Q: The target is a TetR family transcriptional regulator from Bacillales, with this sequence: MDKIDRRILKSRQAIQLTFLQMLVTDGFDEITVKHIAETANISRKTFYLHYLDKYDLLDKIVDDHIAQLREICDQKQDKGIIEGSILWFAYFEEHKSFFAALFKSQGASSFRKKLLSFTMWEINKKLNEDSHPIIDRHIFLKFLGTATMGVLESYVLEEVDSDIETVAKQVVQLYEKHI

The starting minibinder is: MTLEELKRRYQQLMQMFQAILESADAGDGDAEEQLEIFERRFDRFIDDYFDFLDERFARDRDDDDQ

In silico complex, binder last:
Amino acid sequence: MDKIDRRILKSRQAIQLTFLQMLVTDGFDEITVKHIAETANISRKTFYLHYLDKYDLLDKIVDDHIAQLREICDQKQDKGIIEGSILWFAYFEEHKSFFAALFKSQGASSFRKKLLSFTMWEINKKLNEDSHPIIDRHIFLKFLGTATMGVLESYVLEEVDSDIETVAKQVVQLYEKHI
Amino acid sequence: MTLEELKRRYQQLMQMFQAILESADAGDGDAEEQLEIFERRFDRFIDDYFDFLDERFARDRDDDDQ
Repeated sequence: MDKIDRRILKSRQAIQLTFLQMLVTDGFDEITVKHIAETANISRKTFYLHYLDKYDLLDKIVDDHIAQLREICDQKQDKGIIEGSILWFAYFEEHKSFFAALFKSQGASSFRKKLLSFTMWEINKKLNEDSHPIIDRHIFLKFLGTATMGVLESYVLEEVDSDIETVAKQVVQLYEKHI
Repeated sequence: MTLEELKRRYQQLMQMFQAILESADAGDGDAEEQLEIFERRFDRFIDDYFDFLDERFARDRDDDDQ
């Protein structure tokens, strides 16, 4: 059992490394299970022991990123909203090539829903209950979350020249104009 | 076999596999027998999944067979 645990860990790591290299080099839409298995020097059956397909693989990697980002946000929950925004954007800067490749792909859209949901959850924790008494809270969170995702995408794709600290601060300033 | 049924079977198999690994870490002596049962069920799933994928590709190519 110890030998099978090590083989499982090795093959999972090989699959993830190969996938991340192909994602940055070729883009998500061009990746196949066959190509991953050949490059990682494993059988297709070994791939399916870990993942059903490339979408399942991506979903699990994205879930791991969200879990890491949630942990960072939870440890810094008593920080101000500007500091929280900087940490949020800094995470995506640290993994810029990965998220850039996902934003460029047509077949990787599931990560957008997951990331939007997480972003709305984090914004909700920072809003006052009575910030906008005449605006439905869910509509307001969707507006802010979607706008934040649009700015993030533009930043990650290098369509915005401002540095990360400026981008993060100005997103908060826009929130405060609507509070 | 539908894709939804294949996904459900896969999830059940992965839960079984995870339970076997946890049992082995706890020192349970039945893990090797459970792994053999898992491997047989997983092999059958793989055969069904490849048949599903082959049938899907064949349907996508039917206009080329005219």

A: All structures and binding effects described here are computed predictions, not measurements.

Q: Evaluate the effect of the binder substitution Tyr10Arg on affinity.

A: Predicted affinity falls sharply, and the mutant has no reliable bound structure. In helix 1, Tyr10 rests against target Tyr51 and Leu52 and hydrogen-bonds to the backbone of Tyr48, Tyr51 and Leu52. Flexible, charged arginine probably cannot reproduce that fit.

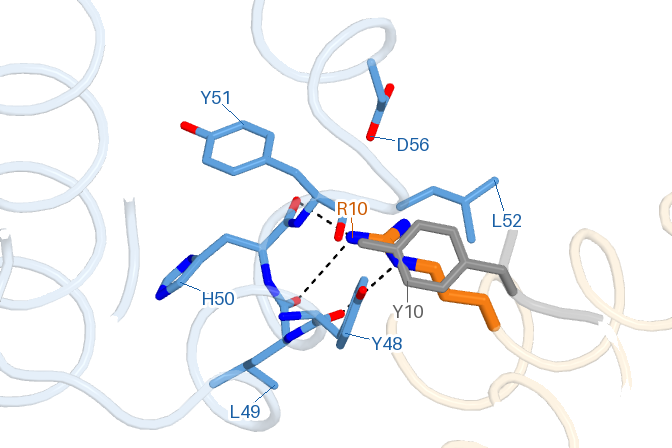
Tyr10Arg near target Tyr48, Tyr51 and Leu52, with the old side chain gray, the new one orange and target residues blue. Here and below, any dashes link polar atoms that lie close in one sampled model; only those that persist from model to model count as bonds in the text.

Q: Does Asp25Arg bind more tightly or more loosely than the running best?

A: More tightly, by prediction. Asp25, in helix 1, puts a negative charge beside target Asp5. Arginine replaces that likely repulsion with a salt bridge, and the mutant becomes the running best.

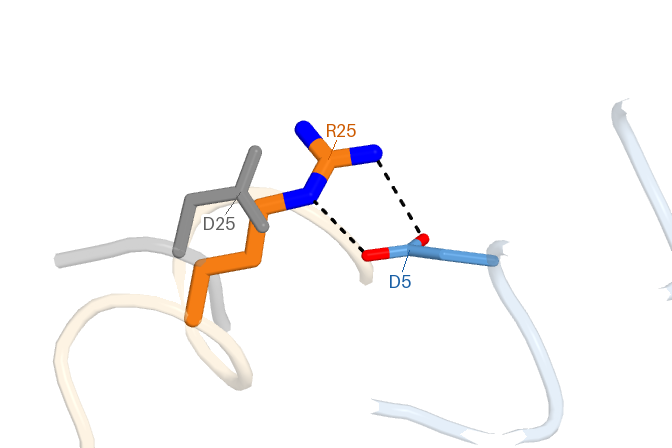
Asp25Arg beside target Asp5.

Q: Does Met14Glu+Leu35Phe+Phe42Leu improve binding?

A: No, predicted binding is far worse, with no dependable placement on the target. Met14 in helix 1 contacts target Leu49. In helix 2, Leu35 grazes target Ile4, and Phe42 covers target Lys45, Tyr48 and Leu49. Adding charge and removing a ring could both spoil this hydrophobic patch, but the effects cannot be separated.

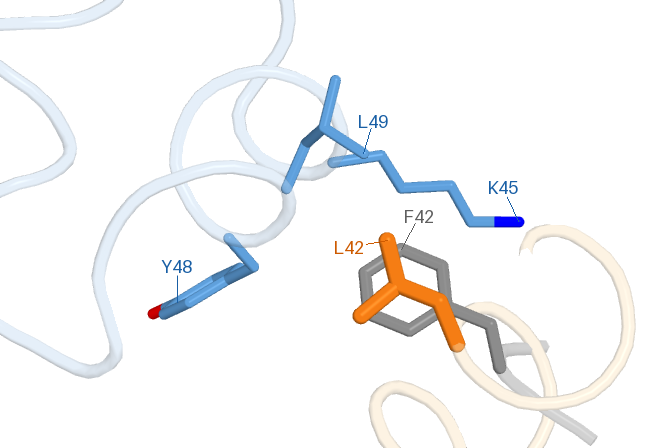
Phe42Leu with target Lys45, Tyr48 and Leu49.

Q: Is Asp64Ile a gain-of-affinity substitution?

A: No, predicted affinity is essentially unchanged. Asp64, in the binder's tail, only brushes target Lys34, and isoleucine makes no lasting contact. Asp64 stays.

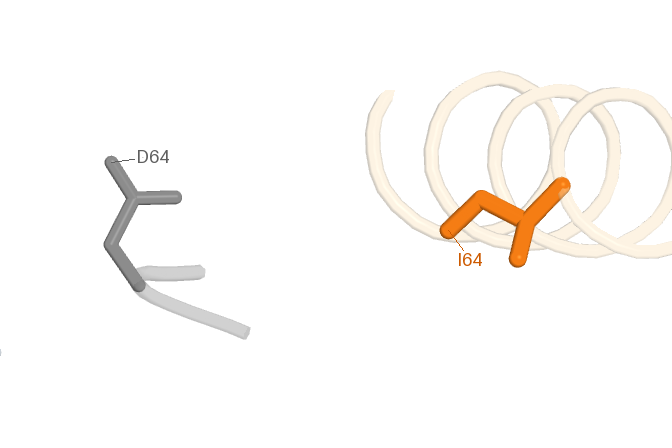
Asp64Ile, with the old binder overlaid on the new pose and no target residue close enough to draw.

Q: State whether Tyr10Phe is favorable or unfavorable for binding.

A: Strongly unfavorable in the prediction, which yields no trustworthy complex. Phenylalanine keeps the ring and lacks only the hydroxyl, suggesting that Tyr10's hydrogen bonds to the target backbone are crucial.

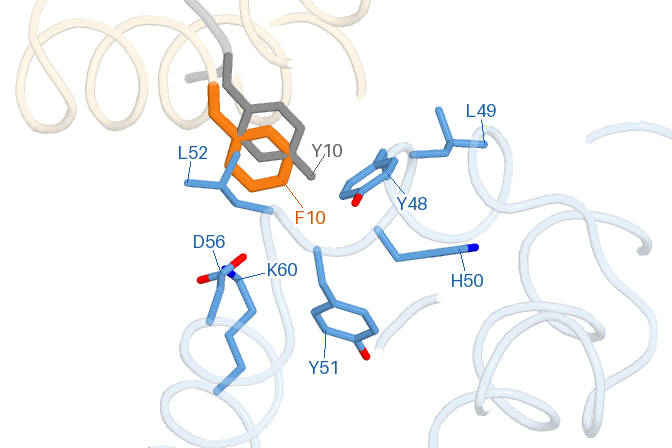
Tyr10Phe near target Tyr48, Tyr51 and Leu52.

Q: Would the Tyr49Ser mutant lose grip on the target?

A: Yes, its predicted grip loosens greatly, leaving its placement uncertain. Binder Tyr49, in helix 2, lies against target Tyr48 and Leu52 and hydrogen-bonds to the Leu52 backbone. Serine has a hydroxyl but is probably too short for either job.

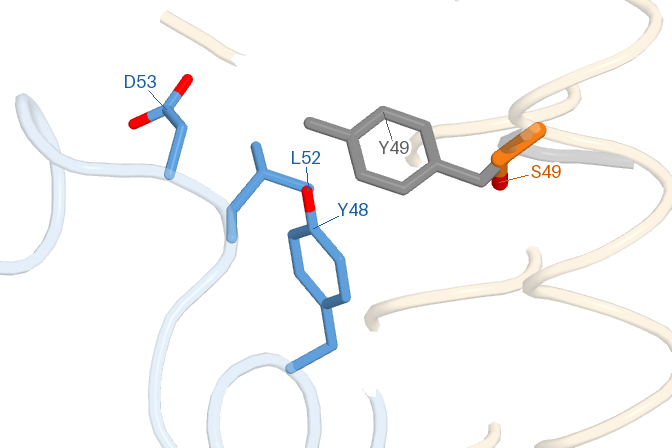
Tyr49Ser with target Tyr48, Leu52 and Asp53.

Q: Evaluate the effect of Glu32Pro on affinity.

A: No discernible effect is predicted. Neither side chain has a steady target partner. Proline often disrupts helices but may be tolerated this early in helix 2. Glu32 stays.

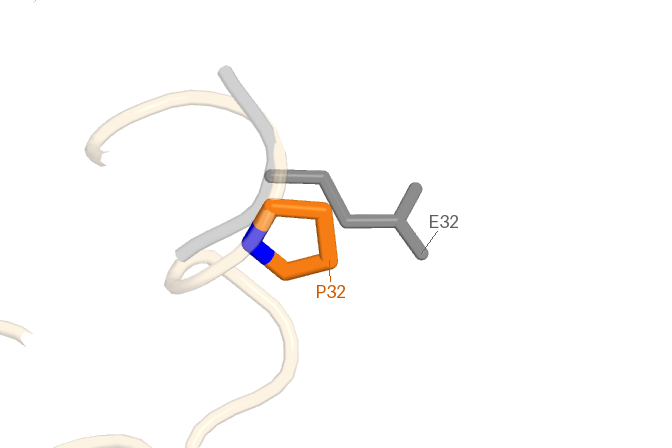
Glu32Pro, with no target residue close enough to draw.

Q: Does Met14Lys bind more tightly or more loosely than the running best?

A: More loosely, in the model. Lysine gives up methionine's contact with target Leu49. It and binder Tyr10 gain hydrogen bonds to the backbone of target His50, while binder Phe50 leaves target Arg44. The new bonds apparently do not repay the lost packing.

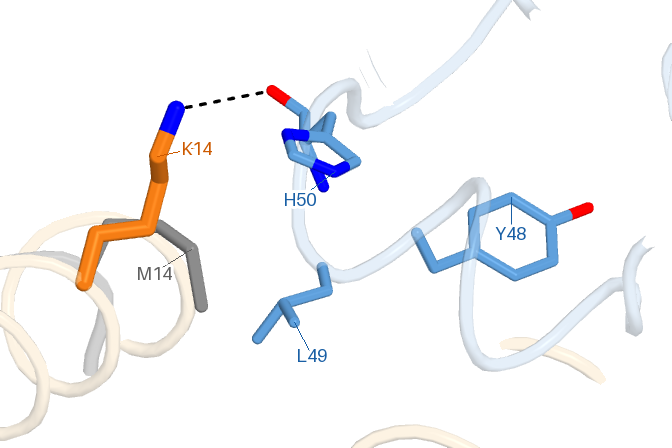
Met14Lys with target Tyr48, Leu49 and His50.

Q: Does Phe38Gly+Phe50Leu+Asp64Glu improve binding?

A: No, predicted binding is much worse, and no convincing complex emerges. In helix 2, Phe38 meets target Leu49, and Phe50 meets target Arg44 and Tyr48, while Asp64 is peripheral. Glycine removes a packing surface and can destabilize a helix, making it a plausible but unproven cause.

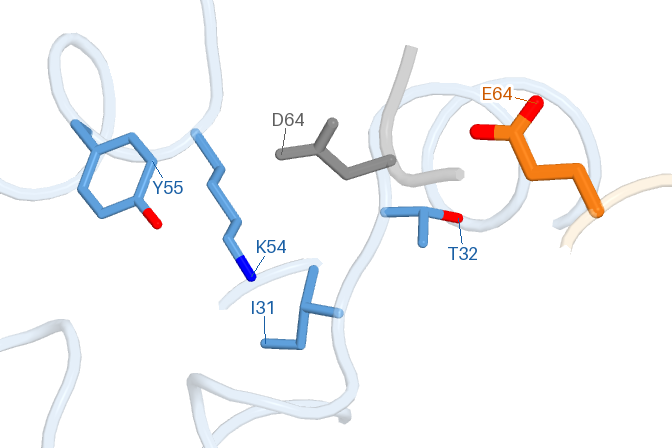
Asp64Glu near target Ile31, Thr32, Lys54 and Tyr55, with the mutant overlaid on the earlier design's pose.

Q: Is Ile46Leu a gain-of-affinity substitution?

A: Yes, predicted affinity improves. Ile46, in helix 2, contacts target Tyr48, and leucine reaches target Lys45 as well. Branching farther from the backbone probably fits this surface better and also suits a helix. This mutant becomes the running best.

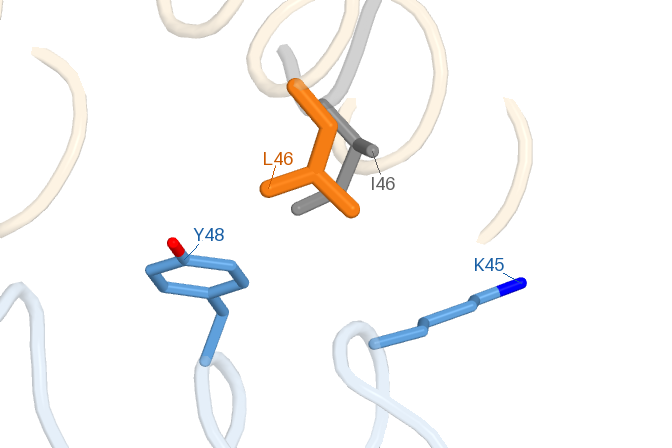
Ile46Leu with target Lys45 and Tyr48.

Q: State whether Glu4Ala+Ala24Met+Phe50Asp is favorable or unfavorable.

A: Favorable, by prediction. In helix 1, binder position 4 has no steady target contact either way, while position 24 moves from target Met1 to Ile4 with the longer methionine. Asp50 trades phenylalanine's packing against target Arg44 and Tyr48 for a salt bridge to Arg44. Both new contacts make chemical sense, but neither can be credited alone. All three substitutions enter the running best.

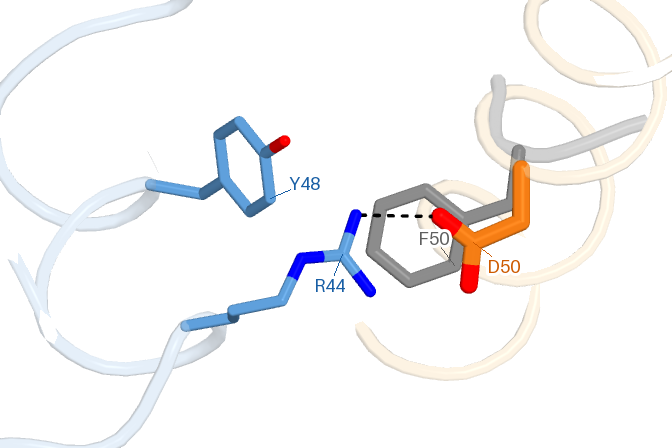
Phe50Asp with target Arg44 and Tyr48.

Q: Would the Glu39Asp mutant lose grip on the target?

A: No, its predicted grip stays about the same. Either acid forms a salt bridge from helix 2 to target Lys45, whose flexibility presumably accommodates the shorter one. Glu39 stays.

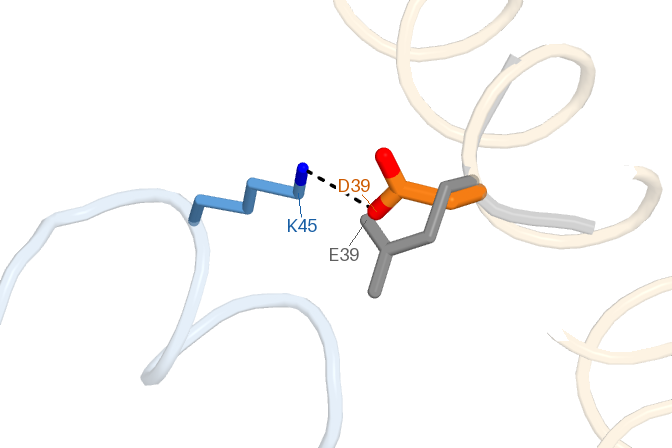
Glu39Asp beside target Lys45.

Q: Evaluate the effect of Met24Phe+Phe42Leu+Phe52Trp on affinity.

A: Predicted affinity drops steeply. Phe24 still contacts target Ile4, and binder position 52, in helix 2, has no steady partner before or after. Leu42 keeps target Lys45 but loses Tyr48 and Leu49. Binder Glu39 also loses its salt bridge, and binder Tyr49 its hydrogen bond to the target backbone. The smaller residue at 42 is a suspect, though not isolated here.

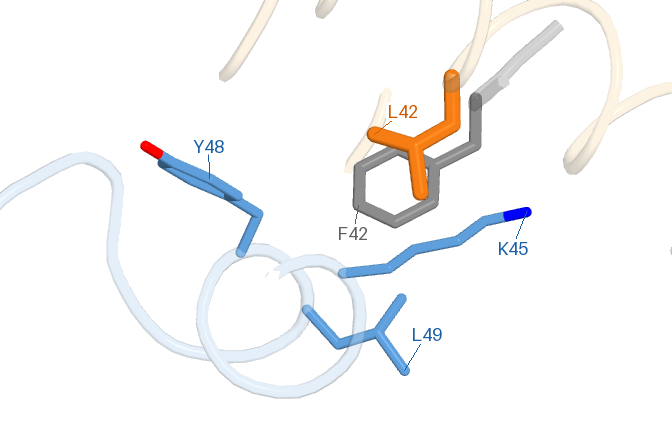
Phe42Leu, from the combined mutant, with target Lys45, Tyr48 and Leu49.

Q: Does Tyr10Ser+Glu39Arg+Leu46Tyr bind more tightly or more loosely than the running best?

A: Far more loosely, by prediction, with no credible bound arrangement. Serine probably cannot reach Tyr10's backbone partners, arginine puts a positive charge where Glu39 pairs with target Lys45, and tyrosine may crowd target Lys45 and Tyr48. Earlier mutants suggest that losing Tyr10 could suffice, so the other two remain unjudged.

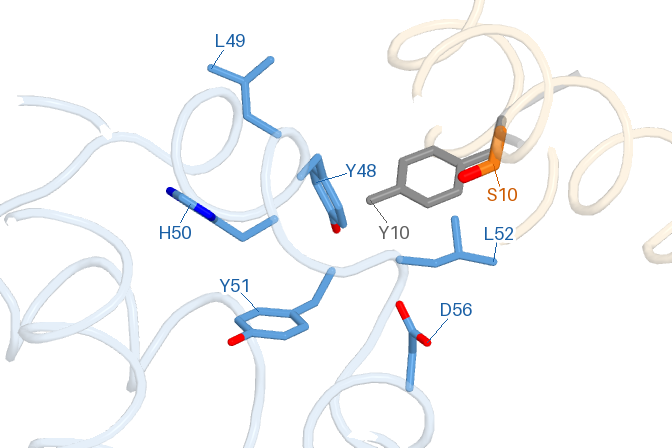
Tyr10Ser near target Tyr48, Tyr51 and Leu52, with the mutant overlaid on the earlier design's pose.

Q: Does Phe17Leu+Glu39Tyr+Asp50Leu improve binding?

A: No, predicted binding worsens. Phe17, in helix 1, spans target Ile8 and Leu49, whereas leucine only skims Leu49. Tyr39 and Leu50 exchange salt bridges to target Lys45 and Arg44 for packing against target Leu49 and Tyr48, respectively. Binder Leu35 settles against target Ile4, but Met14 loses target Leu49. Together, the new contacts seem not to offset the losses.

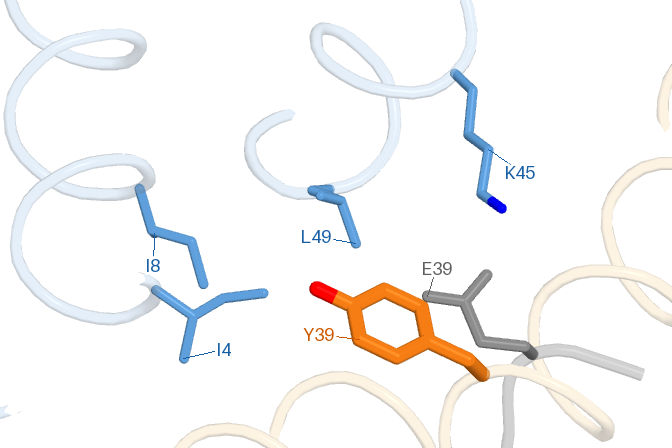
Glu39Tyr with target Ile4, Ile8, Lys45 and Leu49.

Q: Is Phe42Leu alone a gain-of-affinity substitution?

A: No, it reduces predicted affinity. Leucine again keeps target Lys45 and loses Tyr48 and Leu49, and binder Tyr49 loses its hydrogen bond to target Leu52. The ring seems both to cover this patch and to help seat helix 2. The earlier combinations containing Phe42Leu fall further, so their other substitutions may add harm.

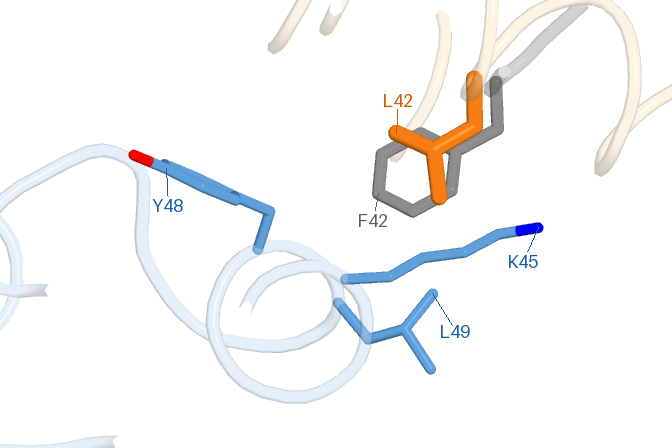
Phe42Leu alone with target Lys45, Tyr48 and Leu49.

Q: State whether Leu53Val is favorable or unfavorable.

A: Unfavorable, in the model. Leu53, in helix 2, lightly touches target Tyr48, and valine makes no steady contact. So small a contact hardly explains the drop, though valine's poorer fit to helices might contribute.

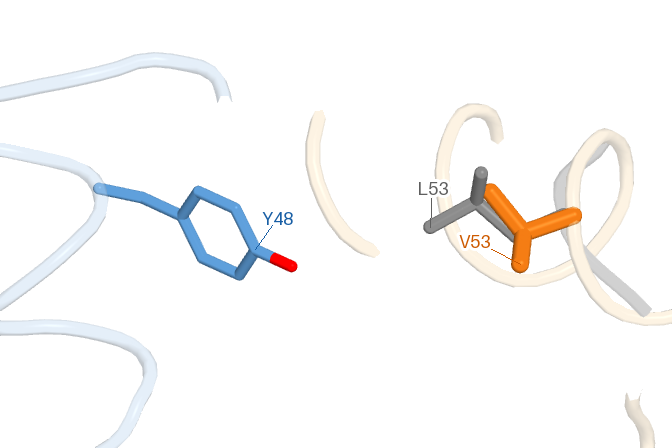
Leu53Val near target Tyr48.

Q: Which design is best overall?

A: The one carrying Glu4Ala+Ala24Met+Asp25Arg+Ile46Leu+Phe50Asp, which is predicted to bind far better than the start, through a confidently modelled interface. Its sequence is: MTLAELKRRYQQLMQMFQAILESMRAGDGDAEEQLEIFERRFDRFLDDYDDFLDERFARDRDDDDQ

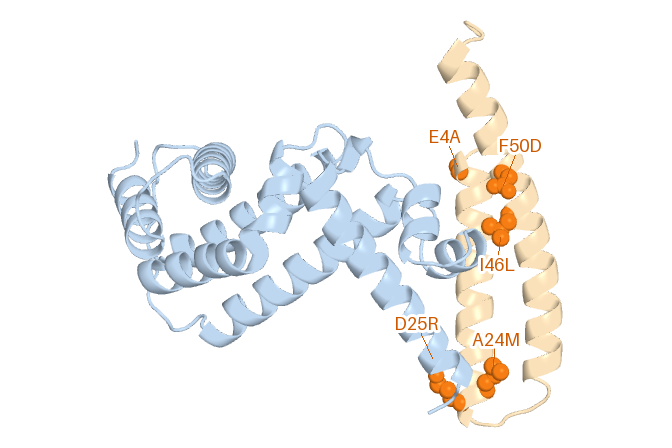
The final complex, with the target pale blue, the binder pale orange and side chains that differ from the start as orange spheres.

Q: What does this target want from a binder?

A: The predictions favor tyrosines at binder positions 10 and 49, combining ring packing with hydrogen bonds to the target backbone around Leu52. They favor hydrophobic cover for target Tyr48 and Leu49, especially from Phe42, Met14 and Leu46, the last also reaching target Lys45. Binder Phe17 and Phe38 add to that cover, Leu21 and Met24 extend it toward target Ile4 and Ile8, and Lys7 and Phe45 flank target Leu52.

Around this core, they favor complementary charges: arginine at binder position 25 for target Asp5, and acids at 39 and 43 for target Lys45. Asp50 pairs with target Arg44, though its benefit is seen only in combination.

They argue against removing Tyr10's hydroxyl, shrinking Phe42 or Tyr49, charging position 14, putting valine at 53, or leaving an acid facing target Asp5. The substitutions tried alone at binder positions 32 and 64, outside the main interface, make little predicted difference.